# Reading an antibody interface on a Linum tenue S-protein homolog

A tryptophan, with its broad double ring, is the landmark of this site, set in a strand among histidines, valines and charged side chains. The target is an S-protein homolog from Linum tenue, possibly one domain of it, and the binder is an antibody Fv.

Target: MHVHVVNELSGGRAVTVHCKSKNNDMGVHVVPPGSEYQWRFRPNIFGNTIFWCHVAKGNVEVVFDAFNEEDKDPWERIHMDNTYWVARDDAVYLRQFWKNNNMVFWRKWP

Starting binder: VH: QVQLQQSGPGLVKPSGTLSLTCAVSGASSSGYYVWSWVRQSPGRGLEWIGGIDNRRFTEYSPSLKSRVTMSVDQPKNQFSLHLTSVTAADTAVYYCARFSLISAYWGQGTLVTVSS VL: DIQLTQSPSSLSVSVGDRVTITCRASQADGITIAWYQQKPGKAPKLLLYANSLLQSGVPSRFSGSGSGTDFTLTISSLQPEDFATYYCQHDHQYSFFGGGTKVEIK

This is the structural model for those sequences.
């Protein structure tokens, strides 16, 4: 499985990303404009791997499950073992690259 | 706005138990945060005691691990520190704190003195 | 576990001086550093996170840099309100602090 967090903020702003699971802390990453943070992992044999991410711009942050094996409809989030999260000025979106890059609103910035 | 309000006794007898509570207001405990206790004594600076994350995983400072427990009361939006077998070396200002990726909120501090 | 060593432990300086404080990690494992300011009788205040990102409301005279094992906090021109003790902190999940640097008036 391959998860991406993409910075599409305007104004040259960075996105700060911290993702972790029960057993793995991926560390804090500052993502430049137009770049991404990505990682690979193998889901465990018990089918219960969850990665959650804090994603921040400026003085605001959101948190969400960037990967959750217990999701009931993975076809909406995962294609060819890839998941794309996109930070934009108004919100974090899920990108469905196989559906003509459809953008699903996910978490509004506070 | 997030506010952390500490409570608990400021005087503890040697060999007793130090007990402090931190009440959180202005936000829910939802999201990923680390609820922490930090203490500060003269000559030692800031010393992290331990933390509980929002998935209830706990971690304690190795030097205090045998004497410390922490807990969360989610209905009351409170978290607590218990430090057993205290000595004069445990005299300090104790802070509760909430750490996140881009923020840190601190309680007002509680001076706890260990004295007979 | 990673230890954080701050230097110097104290500084005697004048208003307008450039101040540099260092924080050294015992090993490089991709960590980032937060910096705090603490005045007597007050809780610490977050200045910077992720090595160099300023917290909201922090003056631009504060800056941070570094990677690997060596990190710095710089105050480009010290102001009267900047006399305080400064702490570095590892990623709050492991939440260790440096020993502190007291910045005091000469």
């Amino acid at each position: 499985m391959h998860v991406h967090v993409v910075n599409e903020l305007s104004g040259g702003r960075a996105v700060t990303v911290h993702c972790k699971s029960k057993n793995n802390d991926m560390g804090v990453h500052v993502v430049p404009p137009g770049s991404e943070y990505q990682w690979r992992f193998r889901p465990n044999i018990f089918g219960n791997t969850i990665f959650w991410c804090h994603v921040a711009k400026g003085n605001v942050e959101v948190v969400f499950d960037a990967f959750n094996e217990e999701d009931k409809d993975p076809w909406e989030r995962i294609h060819m073992d890839n998941t794309y999260w996109v930070a934009r000025d108004d919100a974090v979106y899920l990108r469905q690259f196989w559906k003509n890059n459809n953008m699903v609103f996910w978490r509004k910035w506070p | 706005q997030v506010q952390l309000q500490q409570s608990g006794p400021g005087l503890v007898k040697p060999s007793g138990t130090l007990s402090l509570t931190c009440a959180v207001s202005g936000a829910s405990s939802s999201g990923y945060y680390v609820w922490s206790w930090v203490r500060q004594s003269p000559g030692r600076g800031l010393e992290w005691i331990g933390g509980i994350d929002n998935r209830r995983f706990t971690e304690y400072s190795p030097s205090l691990k045998s004497r410390v427990t922490m807990s969360v009361d989610q209905p009351k939006n409170q978290f607590s520190l218990h430090l057993t077998s205290v000595t004069a070396a445990d005299t300090a200002v104790y802070y509760c704190a909430r750490f996140s990726l881009i923020s840190a909120y601190w309680g007002q501090g509680t001076l706890v003195t260990v004295s007979s | 576990d990673i230890q954080l060593t701050q230097s110097p432990s104290s500084l005697s300086v004048s208003v307008g001086d450039r101040v540099t404080i260092t924080c050294r990690a015992s090993q490089a494992d991709g960590i980032t550093i937060a910096w705090y300011q603490q005045k007597p009788g007050k809780a610490p205040k977050l200045l910077l996170y992720a090595n160099s990102l300023l917290q909201s409301g922090v003056p631009s005279r504060f800056s941070g840099s570094g990677s690997g094992t060596d990190f710095t906090l710089t105050i480009s021109s010290l102001q009267p309100e900047d006399f305080a003790t400064y702490y570095c902190q590892h990623d709050h999940q492991y939440s260790f602090f440096g020993g502190g640097t007291k910045v005091e008036i000469k």

All structures and outcomes here are model predictions, so experiments might show something different. Numbering runs sequentially along each chain, and binder residues are called heavy or light. Each mutant is built on and compared with the incumbent, the best design so far.

## Heavy Leu101Glu, light Tyr49Thr and Asp91Asn

Q: How does predicted affinity change with these edits?

A: It falls sharply. Heavy Leu101 lies against target Thr16, His18, Val28 and His54, whereas light Tyr49 and Asp91 only graze the target. Burying a charge in leucine's place is plausibly costly, but the mutant has no reliable pose to confirm this.

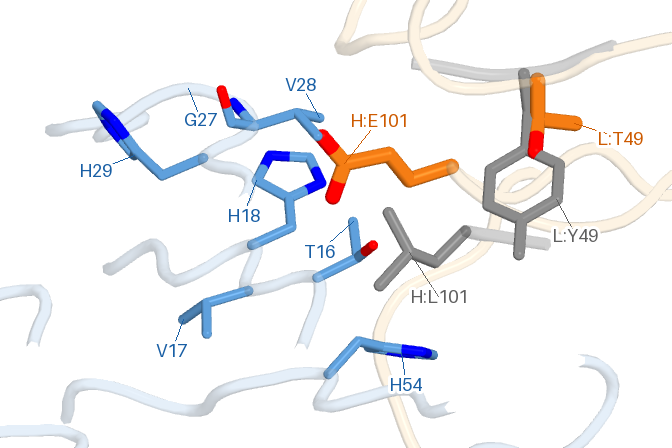
Heavy Leu101Glu and light Tyr49Thr overlaid on the earlier pose near target Thr16, His18, Val28 and His54, with old side chains gray, new ones orange and target residues blue. Each close-up shows one of several predicted models, with close polar atoms joined by dashes; the text counts only contacts that most of the models share.

## Heavy Ser100Tyr and Ile102Val, light Tyr49Lys

Q: Is this mutant predicted to bind less well than the incumbent?

A: Yes, its predicted binding is much weaker. Heavy Ser100 hydrogen-bonds to target Glu61, and heavy Ile102 rests on target Ala56, Asn59, Val60 and Glu61. Tyrosine may crowd this spot and valine underfill it, though no dependable pose emerges and the light edit could contribute.

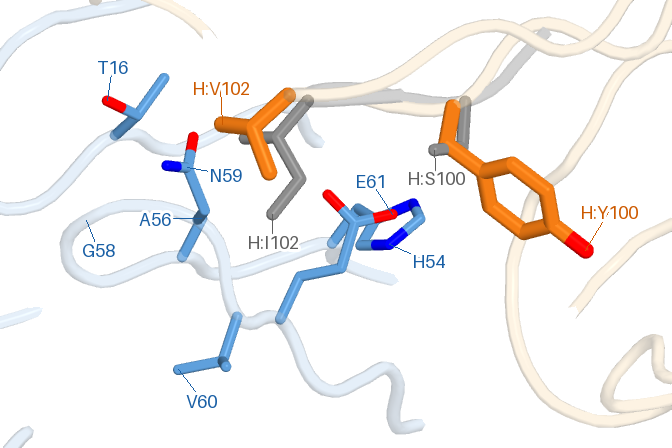
Heavy Ser100Tyr and Ile102Val near target Ala56, Asn59, Val60 and Glu61.

## Light His92Pro

Q: Should I prioritize this edit?

A: There is no particular reason, as predicted binding is about unchanged. Proline settles against target Gly27, where histidine had no steady contact, but that is not enough to displace the incumbent.

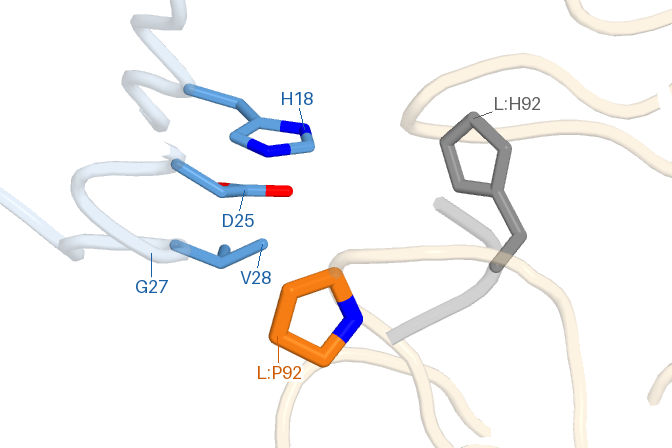
Light His92Pro near target His18, Asp25 and Gly27, with the old binder overlaid on the new pose.

## Heavy Phe57Tyr, light Leu53Ile and Gln93Asn

Q: Are these edits expected to make the binder less effective?

A: No, it is predicted to bind better, and all three carry forward. Heavy Tyr57 keeps phenylalanine's contact with target Lys22 and adds target Trp52, while heavy Arg55 gains target Ile50. Both light positions still only skim the surface, so the added packing is a likely, though unisolated, explanation.

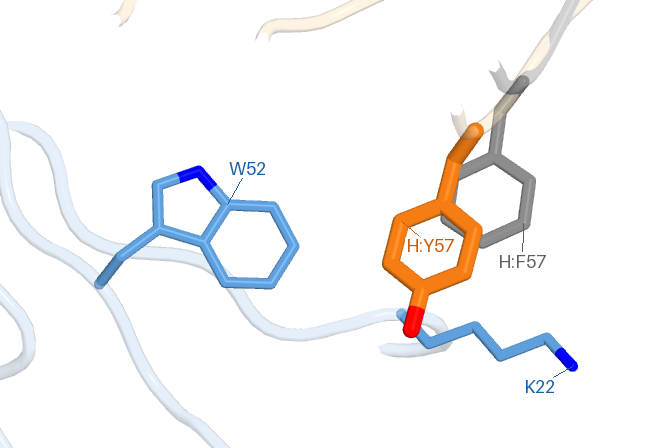
Heavy Phe57Tyr beside target Lys22 and Trp52.

## Heavy Ile102Arg

Q: Is predicted binding increased, decreased or unchanged?

A: Greatly decreased. Isoleucine fits against target Asn59, Val60 and Glu61, and with arginine the model finds no convincing pose. Despite the nearby glutamate, this spot seems to prefer compact hydrophobic packing to a long, charged side chain.

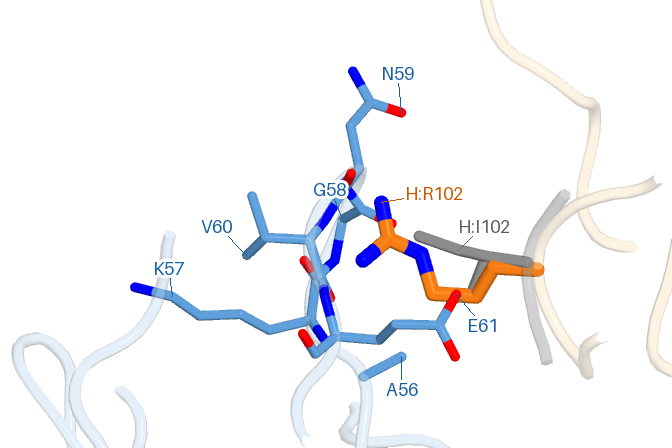
Heavy Ile102Arg overlaid on the earlier pose near target Asn59, Val60 and Glu61.

## Heavy Gly31Asp and Tyr32Leu, light Gly30Asn

Q: May I ask whether predicted binding goes down after these edits?

A: No, predicted binding goes up, and this mutant becomes the incumbent. Heavy Leu32 retains tyrosine's backbone hydrogen bond to target His54 and its contact with target Val63, and adds target Glu61. Heavy Leu101 also gains target Val17, and light His92 gains target His18. Heavy Asp31 makes no steady contact and light Asn30 only brushes target His29, so leucine's fit may matter most, though it is not tested alone.

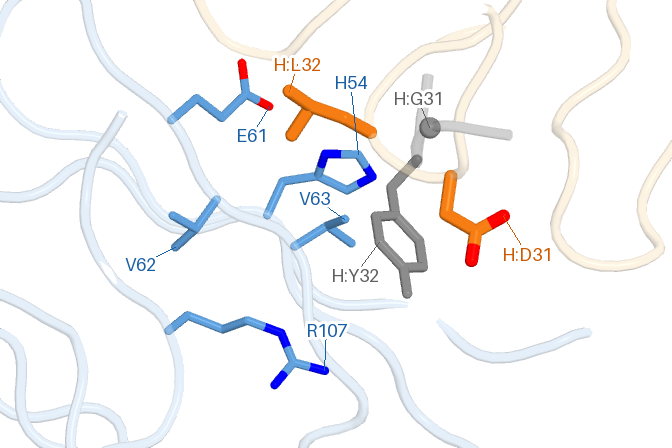
Heavy Tyr32Leu and Gly31Asp near target His54, Glu61 and Val63.

## Heavy Arg55Tyr and Ser100Asn, light Tyr94Asp

Q: What happens to predicted affinity here?

A: It drops steeply. Heavy Arg55 lies on target Trp52 and forms a salt bridge with target Asp65; tyrosine does neither, although heavy Arg56 takes over the bridge. Heavy Asn100 loses serine's hydrogen bond to target Glu61, and light position 94 stays out of steady contact. Either heavy edit could explain the drop.

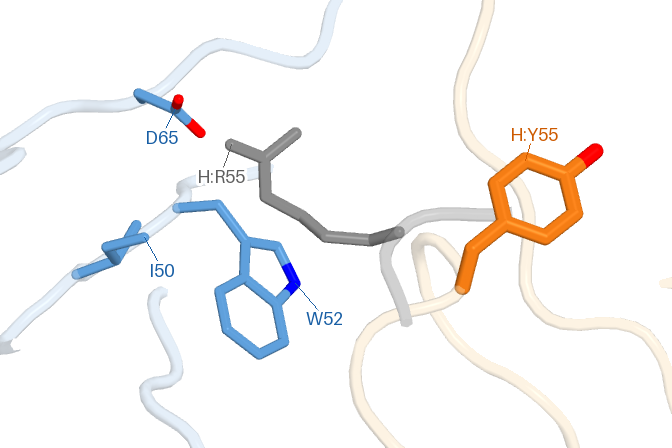
Heavy Arg55Tyr near target Ile50, Trp52 and Asp65.

## Heavy Ser103Asn

Q: Would one expect this mutant to bind less well than the incumbent?

A: No, comparable binding is expected. Asparagine just reaches target Glu61, where serine had no steady contact, and heavy Leu32 picks up target Trp52. Neither seems to count for much, and the incumbent stays.

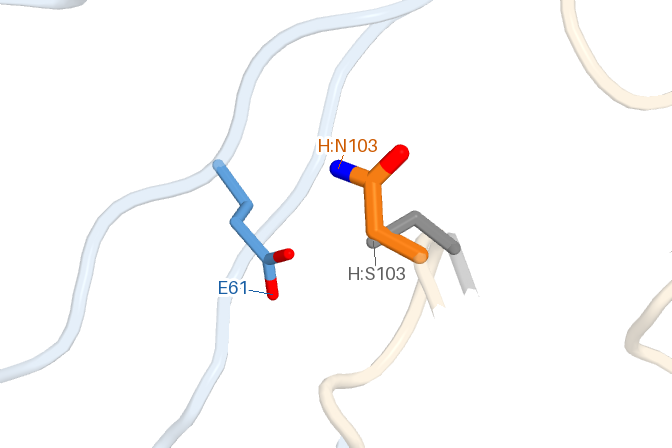
Heavy Ser103Asn beside target Glu61.

## Heavy Ser103Asn, light Asp91Glu and His92Pro

Q: Does this combination deserve priority?

A: Yes, predicted binding rises, and all three edits are kept. Light Pro92 covers target His18, Asp25 and Gly27 as histidine now does, light Glu91 grazes target Val28 as aspartate does, and heavy Asn103 brushes target Glu61. Elsewhere, heavy Leu32 meets target Trp52, and heavy Arg56 gains target Lys20 and a hydrogen bond to the backbone of target Ser21. Ser103Asn and His92Pro each make little difference alone, so the gain may come from Asp91Glu or the combination.

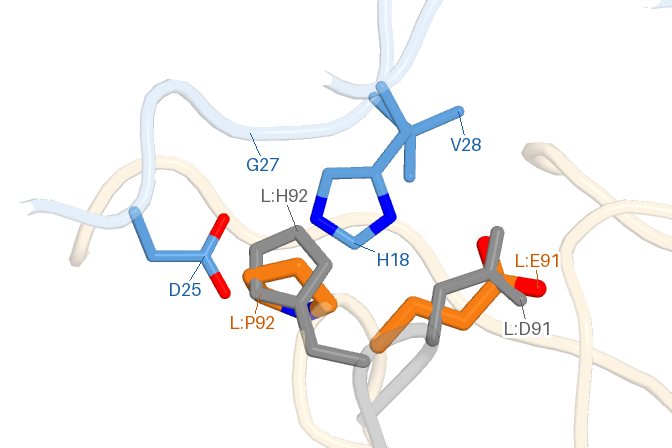
Light His92Pro and Asp91Glu near target His18, Asp25, Gly27 and Val28.

## Heavy Trp35Ser

Q: Is this edit expected to render the binder less effective?

A: No, it is predicted to bind more effectively and becomes the incumbent. Neither side chain holds a target contact, so the effect is presumably indirect, with the smaller residue letting nearby loops resettle. Heavy Leu32 trades target Trp52 for Glu61 and Val62, heavy Asn54 hydrogen-bonds to target Trp52, and heavy Tyr33 leaves target His54 and Val63.

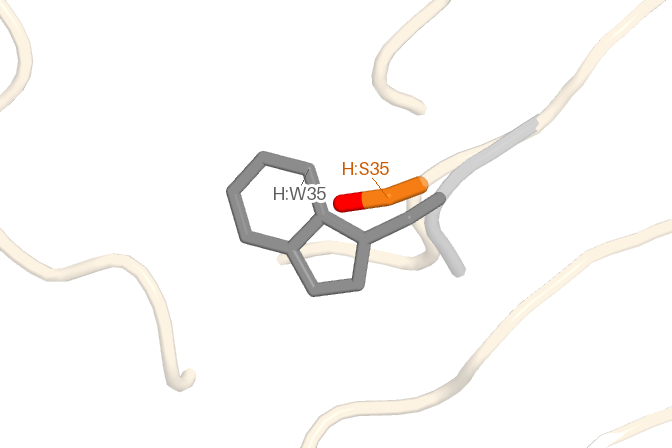
Heavy Trp35Ser, with no target residue close enough to draw.

## Light Ala50Val

Q: How would you classify this edit's effect on predicted binding?

A: Essentially unchanged, so alanine stays. Valine presses on target Val28, which alanine only skims. However, light Thr32 loses that same residue, light Ile53 loses target Val30, and heavy Leu101 loses target His18. The extra bulk appears merely to trade contacts.

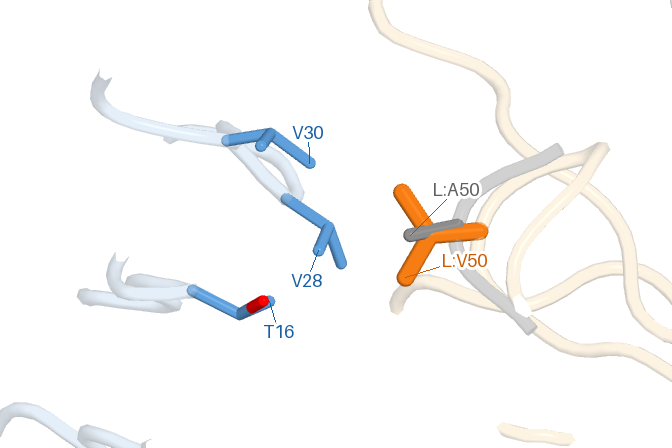
Light Ala50Val near target Thr16, Val28 and Val30.

## Heavy Leu32Arg, light Pro92Ser and Tyr94Arg

Q: Forgive my asking, but does predicted binding go down here?

A: Yes, predicted binding goes far down. Heavy Arg32 touches target Val63 and makes a backbone hydrogen bond to target His54, but gives up target Glu61 and Val62. Light Ser92 keeps only a faint touch on target Asp25, and light Arg94 makes no steady contact. New hydrogen bonds elsewhere apparently cannot offset the lost packing and the broken salt bridge between heavy Asp53 and target Lys20.

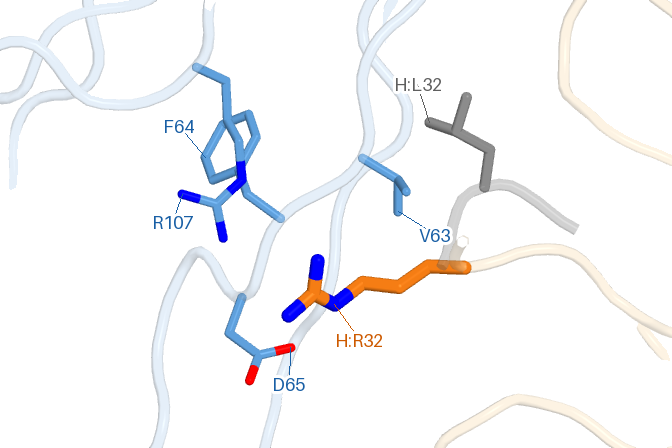
Heavy Leu32Arg near target Val63, Phe64 and Asp65, with the old binder overlaid on the new pose.

## Heavy Leu32Asn and Leu101Phe, light Asn30Val

Q: How does predicted affinity respond to these edits?

A: It falls a long way. Heavy Leu32 covers target Glu61 through Val63, and heavy Leu101 now reaches target Val55 and Ala56 too, while light Asn30 is peripheral. Asparagine may be too polar and phenylalanine too bulky, but without a trustworthy pose the contacts cannot say.

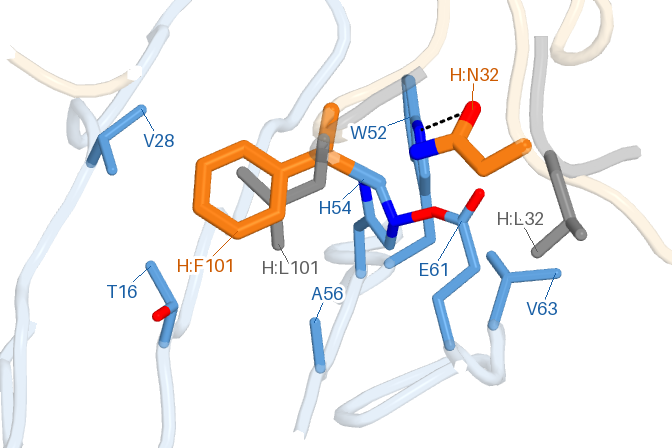
Heavy Leu101Phe and Leu32Asn near target Val28, His54, Glu61 and Val63.

## Heavy Asp53Ile and Arg55Trp, light Ile53Met

Q: Is this mutant expected to bind more poorly than the incumbent?

A: Yes, far poorer binding is predicted. Heavy Ile53 swaps the salt bridge with target Lys20 for contact with target Trp52. Heavy Trp55 loses arginine's hold on target Ile50, Trp52 and Asp65, though heavy Arg56 again pairs with the aspartate. Light Met53 leaves target Val30. Hydrophobic bulk seems a poor substitute for well-placed charges.

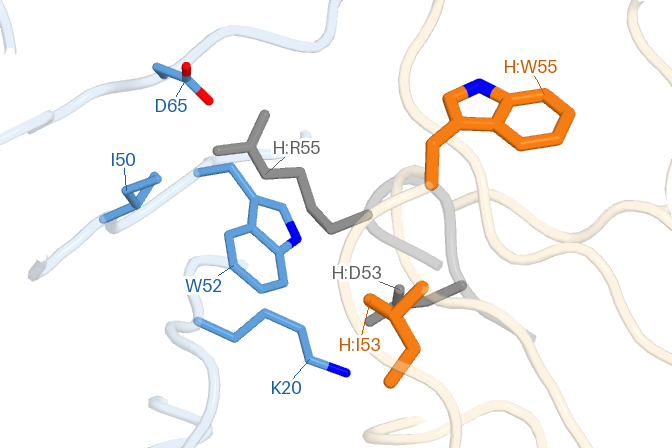
Heavy Asp53Ile and Arg55Trp near target Lys20, Ile50, Trp52 and Asp65.

## Heavy Leu32Ile and Ser35Trp, light Tyr94Ile

Q: Should I put this mutant high on my list?

A: No, predicted binding falls markedly. Heavy Ile32 keeps target Glu61 but loses Val62 and Val63, perhaps because it branches closer to the backbone. Neither heavy Trp35 nor light Ile94 holds a contact. Restoring tryptophan also reverses a favorable edit, so isoleucine's share is uncertain.

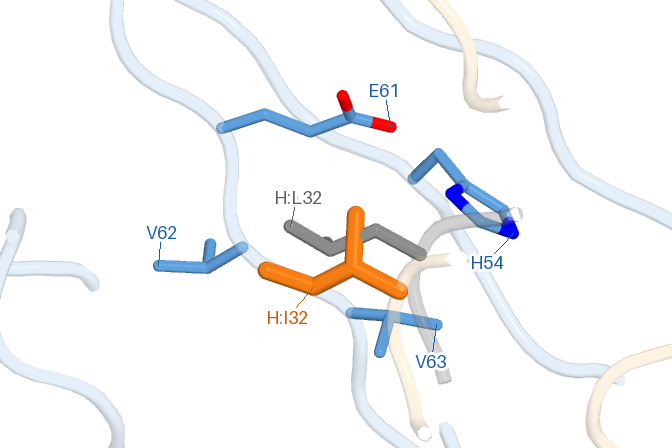
Heavy Leu32Ile near target Glu61, Val62 and Val63.

## Heavy Arg55Gln, Tyr57Trp and Asn103Gly

Q: Are these edits expected to weaken the binder?

A: Yes, it is predicted to bind less well. Heavy Gln55 keeps none of arginine's contacts, heavy Trp57 leaves target Trp52 and only grazes target Ser21 and Lys22, and heavy Gly103 loses a slight touch on target Glu61. Heavy Arg56 steps in at target Trp52 and Asp65, apparently without fully compensating.

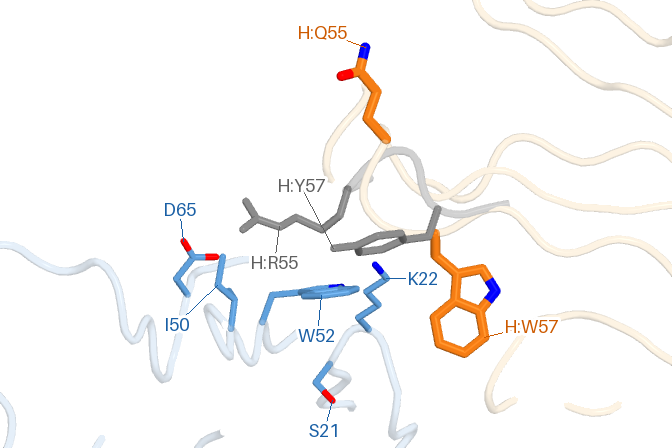
Heavy Tyr57Trp and Arg55Gln near target Lys22, Ile50, Trp52 and Asp65.

## The resulting design

The best design is the incumbent established by heavy Trp35Ser. It also carries heavy Gly31Asp, Tyr32Leu, Phe57Tyr and Ser103Asn, and light Gly30Asn, Leu53Ile, Asp91Glu, His92Pro and Gln93Asn. It is predicted to bind far better than the start, with a confidently modelled interface.

Final binder: VH: QVQLQQSGPGLVKPSGTLSLTCAVSGASSSDLYVSSWVRQSPGRGLEWIGGIDNRRYTEYSPSLKSRVTMSVDQPKNQFSLHLTSVTAADTAVYYCARFSLINAYWGQGTLVTVSS VL: DIQLTQSPSSLSVSVGDRVTITCRASQADNITIAWYQQKPGKAPKLLLYANSILQSGVPSRFSGSGSGTDFTLTISSLQPEDFATYYCQHEPNYSFFGGGTKVEIK

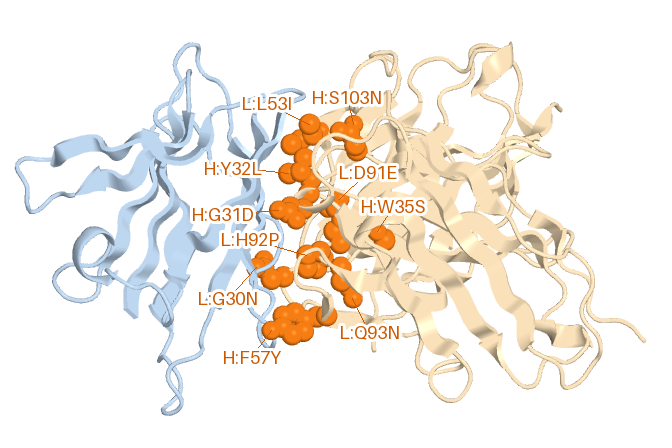
The whole final complex, with the target pale blue, the binder pale orange and side chains that differ from the start as orange spheres.

## What this target wants

The predictions favor aliphatic side chains on the target's strands: heavy Leu101 between target Val28 and His54, heavy Ile102 at target Val60, and heavy Leu32 along target Glu61 through Val63. Around target Trp52 they favor heavy Tyr57 for packing, heavy Asn54 for a hydrogen bond, and heavy Arg55, which also pairs with target Asp65. Heavy Asp53 answers target Lys20, and a small heavy Ser100 bonds to target Glu61. Serine is preferred to tryptophan at heavy position 35, while light Thr32, Ile53 and Pro92 add supporting contacts.

The predictions discourage charges at heavy positions 32, 101 and 102, larger side chains at heavy 100 and 101, and replacing heavy Asp53 or Arg55. Of these warnings, only the one against heavy Ile102Arg rests on an edit tested alone.